Side-chain swaps in a nanobody against an Ekhidna sigma factor

The target sequence, from an ECF-subfamily RNA polymerase sigma-70 factor of Ekhidna: MSHNLYHKEILPASDGMYRYALSIVREPETAKDIVQDCLTKIWSIRKDLDKVEKVNAWAFRIVRNRCIEILRRNRYADLDEKVVNMRHSDPVEEQAITNDFMSLMRKVLKELPVKQQEVFHLREVEDMSYQDIAETCGLTESDVKVNIHRARKKVKEAMQKIDAYGIAN

The starting binder, a nanobody of 119 residues: EVQLVESGGGLVQAGGSLRLSCAASGFFFGMNIMGWYRQAPGKQRVVVASITPVGITNYANSVKGRFTISRDNAKNTVYLQMNSLKPEDTAVYYCARENPFYPPNIISWGQGTQVTVSS

Predicted complex (target, then binder):
Amino acid sequence: MSHNLYHKEILPASDGMYRYALSIVREPETAKDIVQDCLTKIWSIRKDLDKVEKVNAWAFRIVRNRCIEILRRNRYADLDEKVVNMRHSDPVEEQAITNDFMSLMRKVLKELPVKQQEVFHLREVEDMSYQDIAETCGLTESDVKVNIHRARKKVKEAMQKIDAYGIAN
Amino acid sequence: EVQLVESGGGLVQAGGSLRLSCAASGFFFGMNIMGWYRQAPGKQRVVVASITPVGITNYANSVKGRFTISRDNAKNTVYLQMNSLKPEDTAVYYCARENPFYPPNIISWGQGTQVTVSS
């Protein structure tokens, strides 16, 4: 039962945990180290996983807390210049599309308030429910909805400017 | 609540045409790569076509020239026009929401619609 939940619930979420960590710390090797540390910690308590009510949100919260701790330690280091390296999940569409459109979208997302960046990622990239996002981020469900709405609005406005000026084409 | 709802499948004779639709809700449709996948009995699910937010399309070699993927961002809908259908096209067809930042990661799947091409 205990190690089955780890293999059934935690290991399948590891790619999502990595994507989330990368979105926060913006450095691939740091994100890999964070996820490895989190997976090791969760493994060590695997016998108690059946006592966790929302395992996926709980695991993402562990990742979030570790990312915040690492950012506090690295306050004087400039990690932004190494962020946005998509090397291990981009085999096919990397060349044609990602360079133009997605580069602009990443810039728009980086300008959002941190709370909006997090909830947008968890909703739009990780497909998490509003309730699970609220539990992961320590927010109310109402705060999640408002911040997702605001983030979507800003991204939609940026996409409309791209279409209007033909920048993507 | 994320939903992908396929429609338009059915039985058609070889050489015929079908148009599949996928109505999407609960996510920012306009930013996502959308795709069609198919799974023949006893085989793995494979990509048929994909379309990016800016309208760039890709097709499996087996369907090039016969199938056309399109999207309507105002209706949150993606389509697959299937012409010159062959018995080999018989499969369950799935609408897929693909991660635009981490392709080809599939975020969510529809429940599928059956396409049967009789000889």

The site was mostly helical. The binder's first loop, CDR1, lay against the target's Met105, Phe120 and Val155, and CDR2 lay near target Ile97 and Phe101. CDR3 stretched from the target's nonpolar Met102, Leu109 and Val125 to its charged Arg19, Glu124 and Asp127. Numbering is sequential along each chain and follows no antibody scheme. All structures and binding changes were computed, not measured.

The first trial put methionine in place of Phe28 in CDR1, whose ring had rested against target Phe120, Arg152, Val155, Lys156 and Met159. The swap was predicted to help binding greatly, and the variant became the working design. Met28 kept the backbone hydrogen bond to target Glu124 and most of the ring's neighbors, while binder Met31 took over target Met159 and binder Tyr102 reached target His121. A nonpolar chain probably fitted here more easily than a broad, rigid ring.

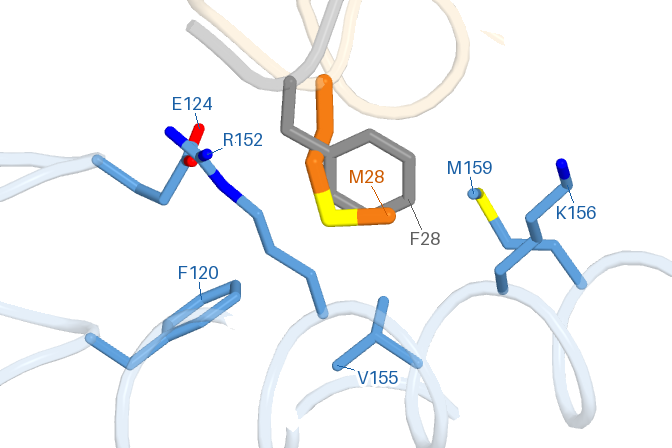
Methionine (orange) in place of Phe28 (gray), with target Phe120, Arg152, Val155 and Lys156 in blue. In every panel, a dashed line is a polar contact in that particular model; the text follows the consensus of the predictions, so the two can differ.

Next came serine in place of Ile56 in CDR2, which in the working design only grazed target Thr98. The modelled grip neither tightened nor loosened, and Ile56 stayed. Serine made no lasting contact, but there had apparently been little to lose.

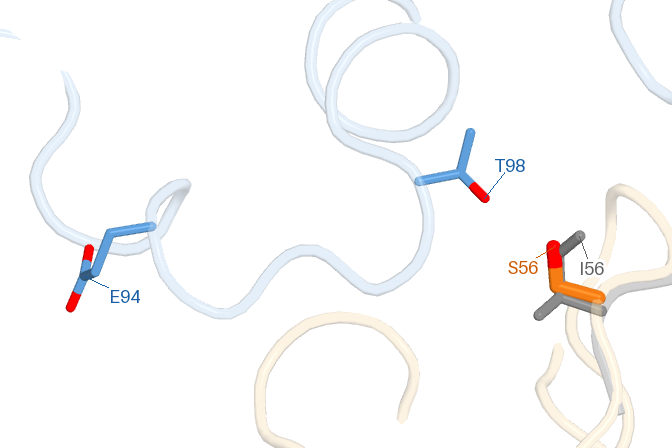
Serine in place of Ile56, with target Glu94 and Thr98.

In CDR3, histidine was tried in place of Ile107, which lay against target Val125 and Asp127. This form was predicted to hold the target less tightly and was set aside. His107 found no stable partner, and binder Arg97 lost its salt bridge to target Glu124. The more polar ring was probably a poor substitute for isoleucine against the target's valine.

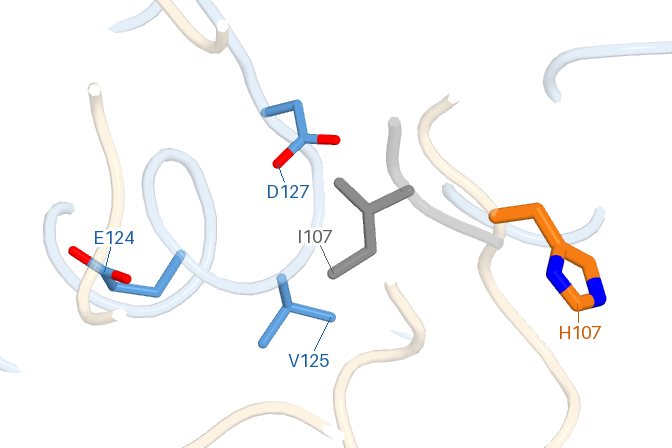
Histidine in place of Ile107, with target Glu124, Val125 and Asp127.

The fourth trial put valine in place of Met28, which touched target Phe120, Glu124, Arg152, Val155 and Lys156. According to the prediction, the variant bound about as well as the working design, so Met28 remained. Valine kept the backbone hydrogen bond and traded packing against target Glu124 and Val155 for Met159. This suggested that the earlier gain owed more to removing the ring than to anything unique to methionine.

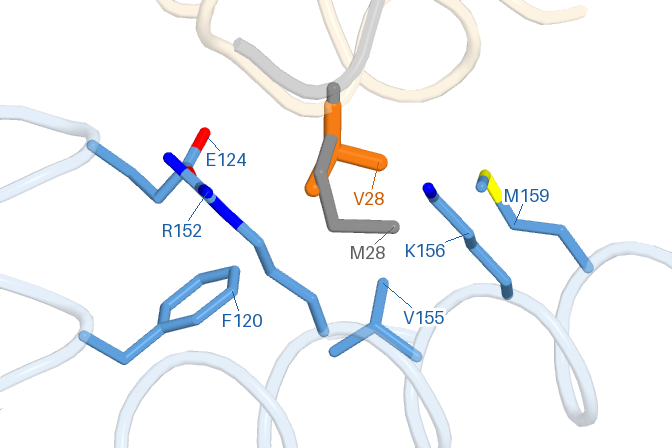
Valine in place of Met28, with target Phe120, Arg152, Lys156 and Met159.

Glutamine then went in place of the binder's Phe101. This CDR3 residue sat among target Met102, Met105, Arg106 and Leu109, with its backbone hydrogen-bonded to that arginine. Predicted affinity sank below that of the working design, and the swap was dropped. Glutamine only brushed target Met102, Arg106 and Leu109. Its amide, which is costly to take out of water, probably suited this oily patch poorly.

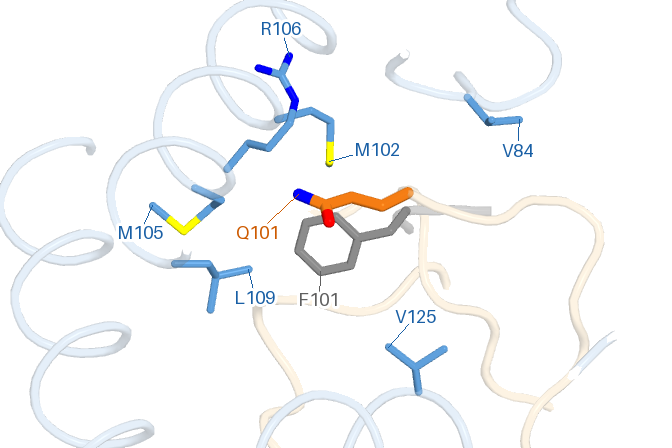
Glutamine in place of binder Phe101, with target Met102, Met105, Arg106 and Leu109.

Tyrosine in place of binder Phe101 added just a hydroxyl to the ring lying in that patch. The swap was predicted to hurt binding badly and was not kept. Tyr101 retained only target Met102, and binder Tyr102 lost target His121. The likely trouble was again a polar group in nonpolar surroundings, this time on a rigid ring with little freedom to turn it away.

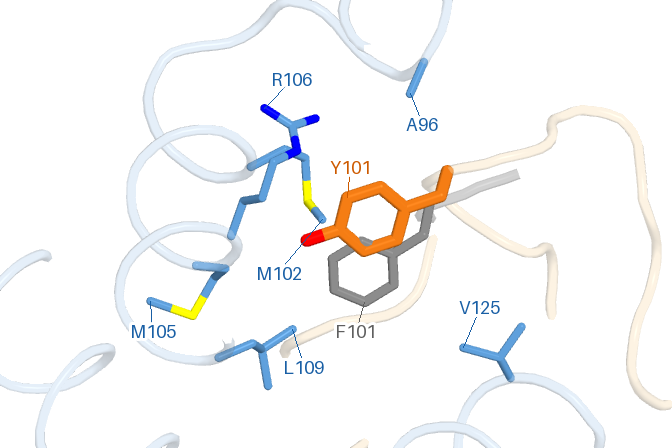
Tyrosine in place of binder Phe101, with target Met102, Met105, Arg106 and Leu109.

The seventh trial put serine in place of Asn99, a CDR3 residue in faint contact with target Arg19 and Val125. The computed grip loosened, so Asn99 stayed. Serine still skimmed Val125, but contacts around it rearranged. Although some were gained, binder Phe101 lost target Leu109, and binder Tyr102 lost target Arg19 and His121. Asparagine may have mattered more for the shape of the loop than for what it touched.

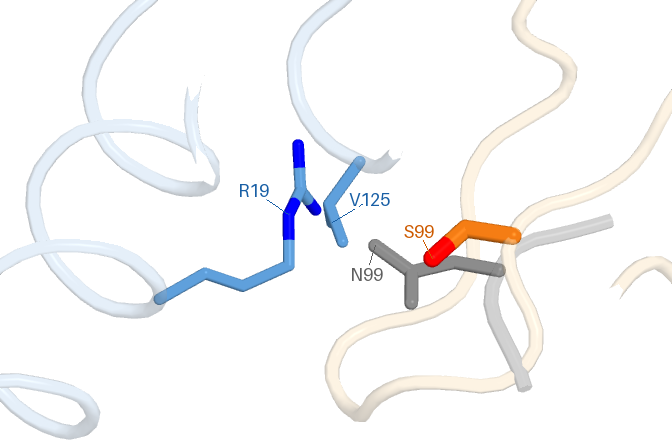
Serine in place of Asn99, with target Arg19 and Val125.

Further along CDR3, lysine went in place of Ile106, which had no consistent contact with the target. The lysine form was predicted to grip more tightly and became the working design, now carrying Met28 and Lys106. Lysine lay along target Arg19, hydrogen-bonded to the backbone of target Glu126 and formed a salt bridge with target Asp127. The pose also shifted: among other changes, binder Asn99 gained a hydrogen bond to the backbone of target Glu124, while binder Arg97 lost its salt bridge to that residue. A long, positive side chain reaching an acidic stretch was the likely benefit, though the shift may have contributed.

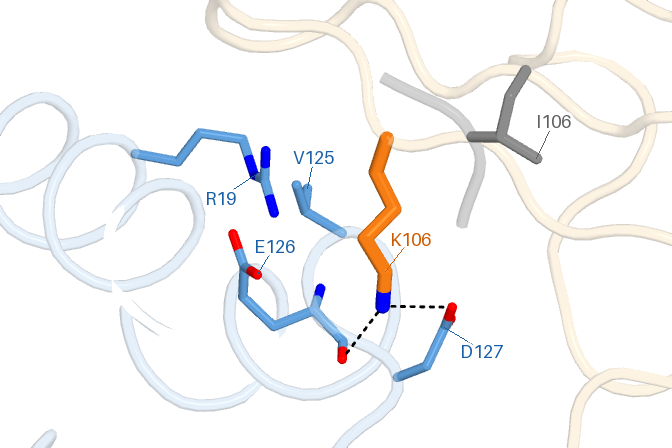
Lysine in place of Ile106, with target Arg19, Glu126 and Asp127.

In CDR2, arginine was tried in place of Pro53, which rested on the target's Phe101. The prediction put binding about level with the working design, and Pro53 stayed. Arginine kept that contact and added a salt bridge to target Asp163, but binder Thr52, Val54 and Ile56 each gave up some packing. Those losses may have offset the new charge pair.

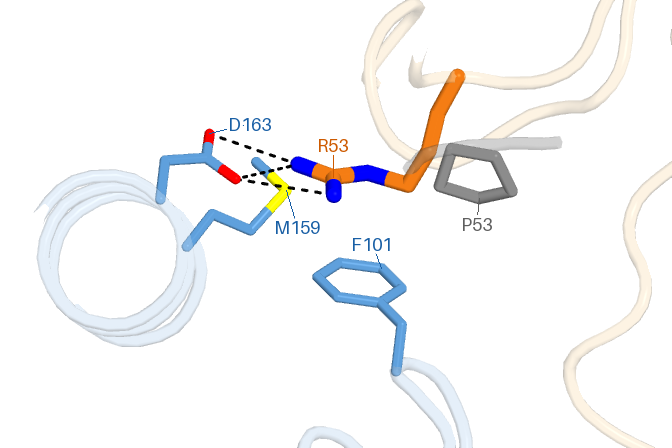
Arginine in place of Pro53, with target Phe101, Met159 and Asp163.

The tenth trial put aspartate in place of Asn99, which now touched target Val125 and bonded to the backbone of target Glu124. Expected affinity fell, and the swap was discarded. Asp99 kept the valine contact but lost the hydrogen bond, as did binder Lys106 with target Glu126, and binder Arg97 lost its salt bridge to target Asp127. Charged aspartate cannot donate a hydrogen bond as asparagine does, and it was probably unwelcome beside the target's acids.

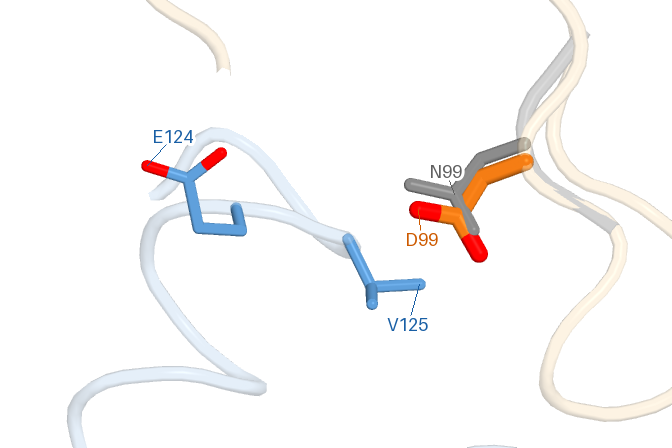
Aspartate in place of Asn99, with target Glu124 and Val125.

Glutamate followed in place of Pro104 in CDR3. The proline lay against target Asp15, and its backbone hydrogen-bonded to target Arg19. The swap was computed to weaken binding sharply, so Pro104 stayed. Glu104 brought its negative charge close to that of Asp15 and lost the hydrogen bond, while binder Tyr102 left target Leu22. Repulsion and the loss of proline's stiffness were both plausible causes, and this trial could not separate them.

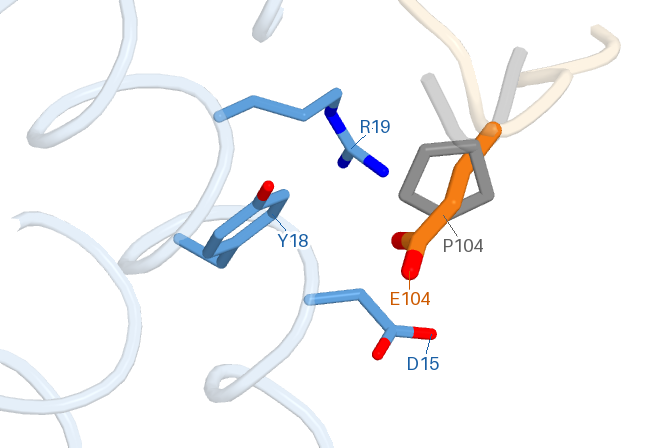
Glutamate in place of Pro104, with target Asp15, Tyr18 and Arg19.

Arginine then went in place of Lys106, whose partners were target Arg19, Glu126 and Asp127. The predicted grip was essentially unchanged, and lysine remained. Arginine kept the salt bridge to Asp127 and touched Glu126 without the hydrogen bond, while sitting near the like charge of Arg19. Either long, positive side chain seemed to serve.

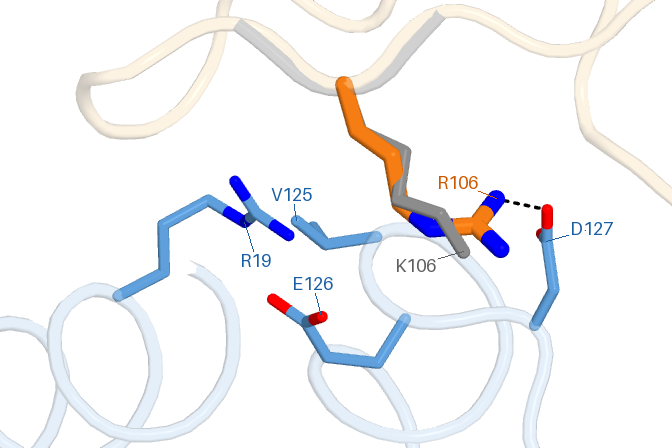
Arginine in place of Lys106, with target Arg19, Glu126 and Asp127.

The thirteenth trial put asparagine in place of Val54, a CDR2 residue leaning on the target's Phe101. This form held on about as tightly in the model and was not carried forward. Asn54 only grazed target Ile97, and binder Thr52 and Ile56 lost their packing against target Thr98 and Glu94, respectively. These contacts apparently contributed little.

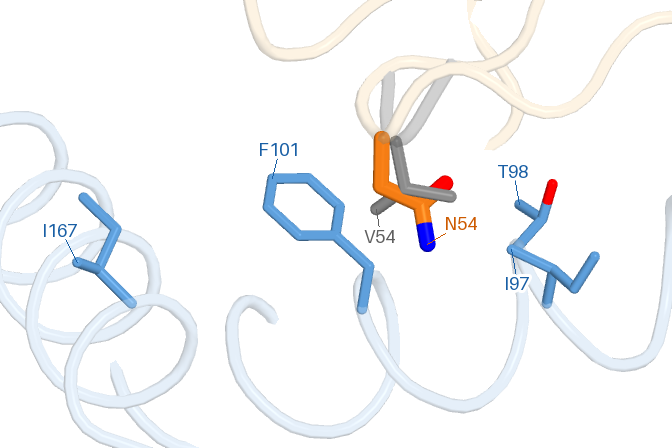
Asparagine in place of Val54, with target Ile97, Thr98 and Phe101.

Alanine was tried in place of binder Phe101, which by now touched target Val125 as well as Met102, Met105, Arg106 and Leu109. According to the prediction, binding was much the same, and phenylalanine stayed. Alanine kept only the backbone hydrogen bond to target Arg106, so the contacts did not explain the result. Perhaps a small nonpolar group cost less here than a polar one, although glutamine and tyrosine had been tested before the pose shifted.

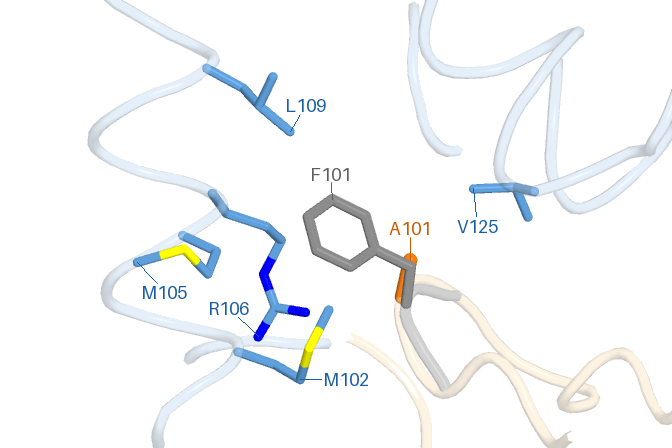
Alanine in place of binder Phe101, with target Met102, Arg106, Leu109 and Val125.

Next came asparagine in place of Ile56, which in the shifted pose lay against target Glu94 and Ile97. Predicted affinity stayed level, and the working design was unchanged. Asn56 made no persistent contact. Like serine earlier, it suggested that the interface depended little on this side chain.

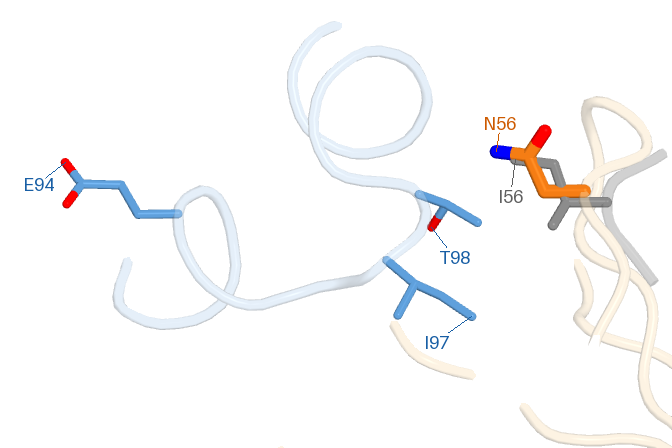
Asparagine in place of Ile56, with target Glu94, Ile97 and Thr98.

Glutamate in place of Lys106 reversed the charge facing target Arg19, Glu126 and Asp127. The swap was predicted to hurt binding severely and was dropped. The variant could not be placed reliably on the target, so no new contacts could be read. Repulsion from the target's acids was a reasonable inference, consistent with lysine and arginine ranking above neutral isoleucine.

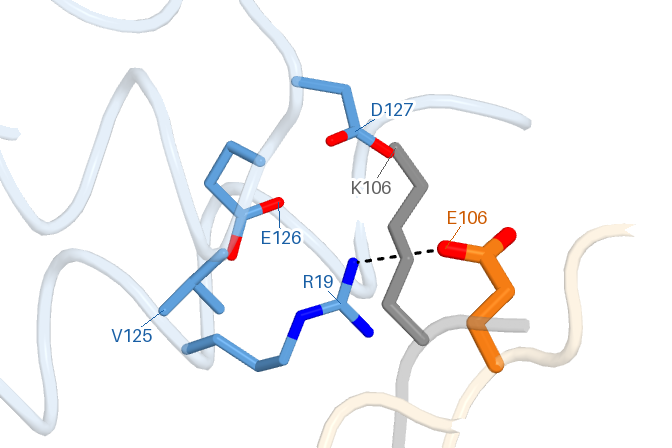
Glutamate in place of Lys106, with target Arg19, Glu126 and Asp127.

The seventeenth trial put leucine in place of binder Phe101, still nestled among target Met102, Met105, Arg106, Leu109 and Val125. The modelled grip tightened, and the swap was kept. Leucine held on to Met102, Leu109 and Val125 and kept the backbone hydrogen bond to Arg106. Elsewhere, target Asp127 gained a hydrogen bond with the backbone of binder Val2 but lost its salt bridges to binder Arg97 and Lys106, and binder Asn99 lost its bond to target Glu124. A compact nonpolar chain may have fitted the patch better, though such mixed changes did not fully explain the gain.

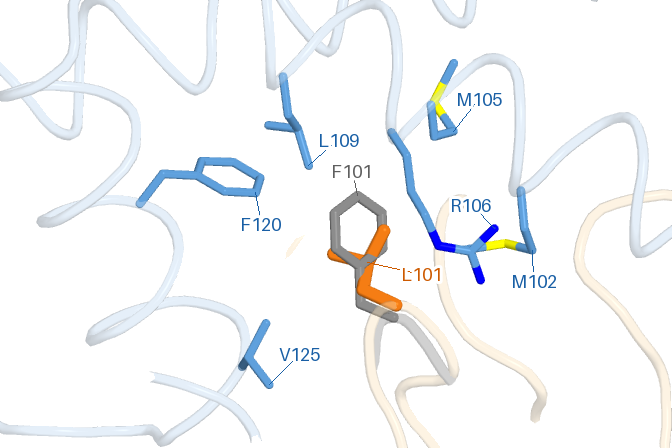
Leucine in place of binder Phe101, with target Met102, Arg106, Leu109 and Val125.

The best design in the series thus differed from the start in carrying Met28, Leu101 and Lys106. It was predicted to bind far better than the starting design, and its interface was modelled with confidence.

Its sequence: EVQLVESGGGLVQAGGSLRLSCAASGFMFGMNIMGWYRQAPGKQRVVVASITPVGITNYANSVKGRFTISRDNAKNTVYLQMNSLKPEDTAVYYCARENPLYPPNKISWGQGTQVTVSS

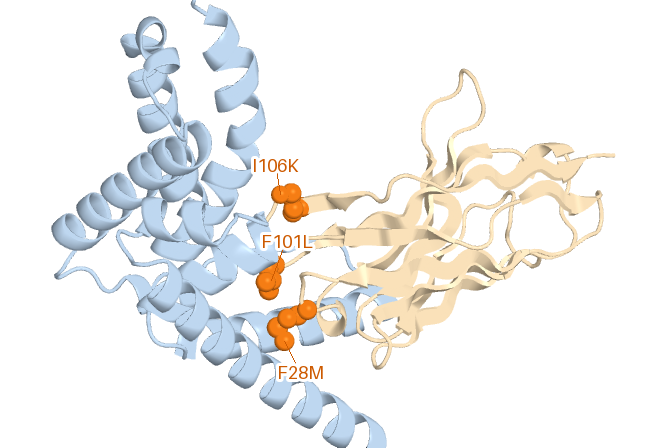
The whole final complex, with the target in pale blue, the binder in pale orange and the side chains that differ from the start as orange spheres.

Taken together, the predictions favored a binder that met the target's two oily patches with nonpolar, nonaromatic side chains. At binder position 28, against target Phe120 and Val155, methionine or valine served far better than phenylalanine. At binder position 101, against target Met102, Leu109 and Val125, leucine did best, and alanine matched phenylalanine. Both positions also made backbone hydrogen bonds to the target. At binder position 106, near target Glu126 and Asp127, the predictions favored lysine or arginine, perhaps for the charge itself, since the best design lacked that salt bridge.

They also favored keeping Asn99, Pro104 and Ile107 in the binder's CDR3, whereas CDR2 positions 53, 54 and 56 tolerated every swap tried without improving. The changes to avoid, by these predictions, were polar side chains at binder position 101, histidine at 107, serine at 99, and negative charge at 99, 104 or 106, each of which lay near acidic residues of the target.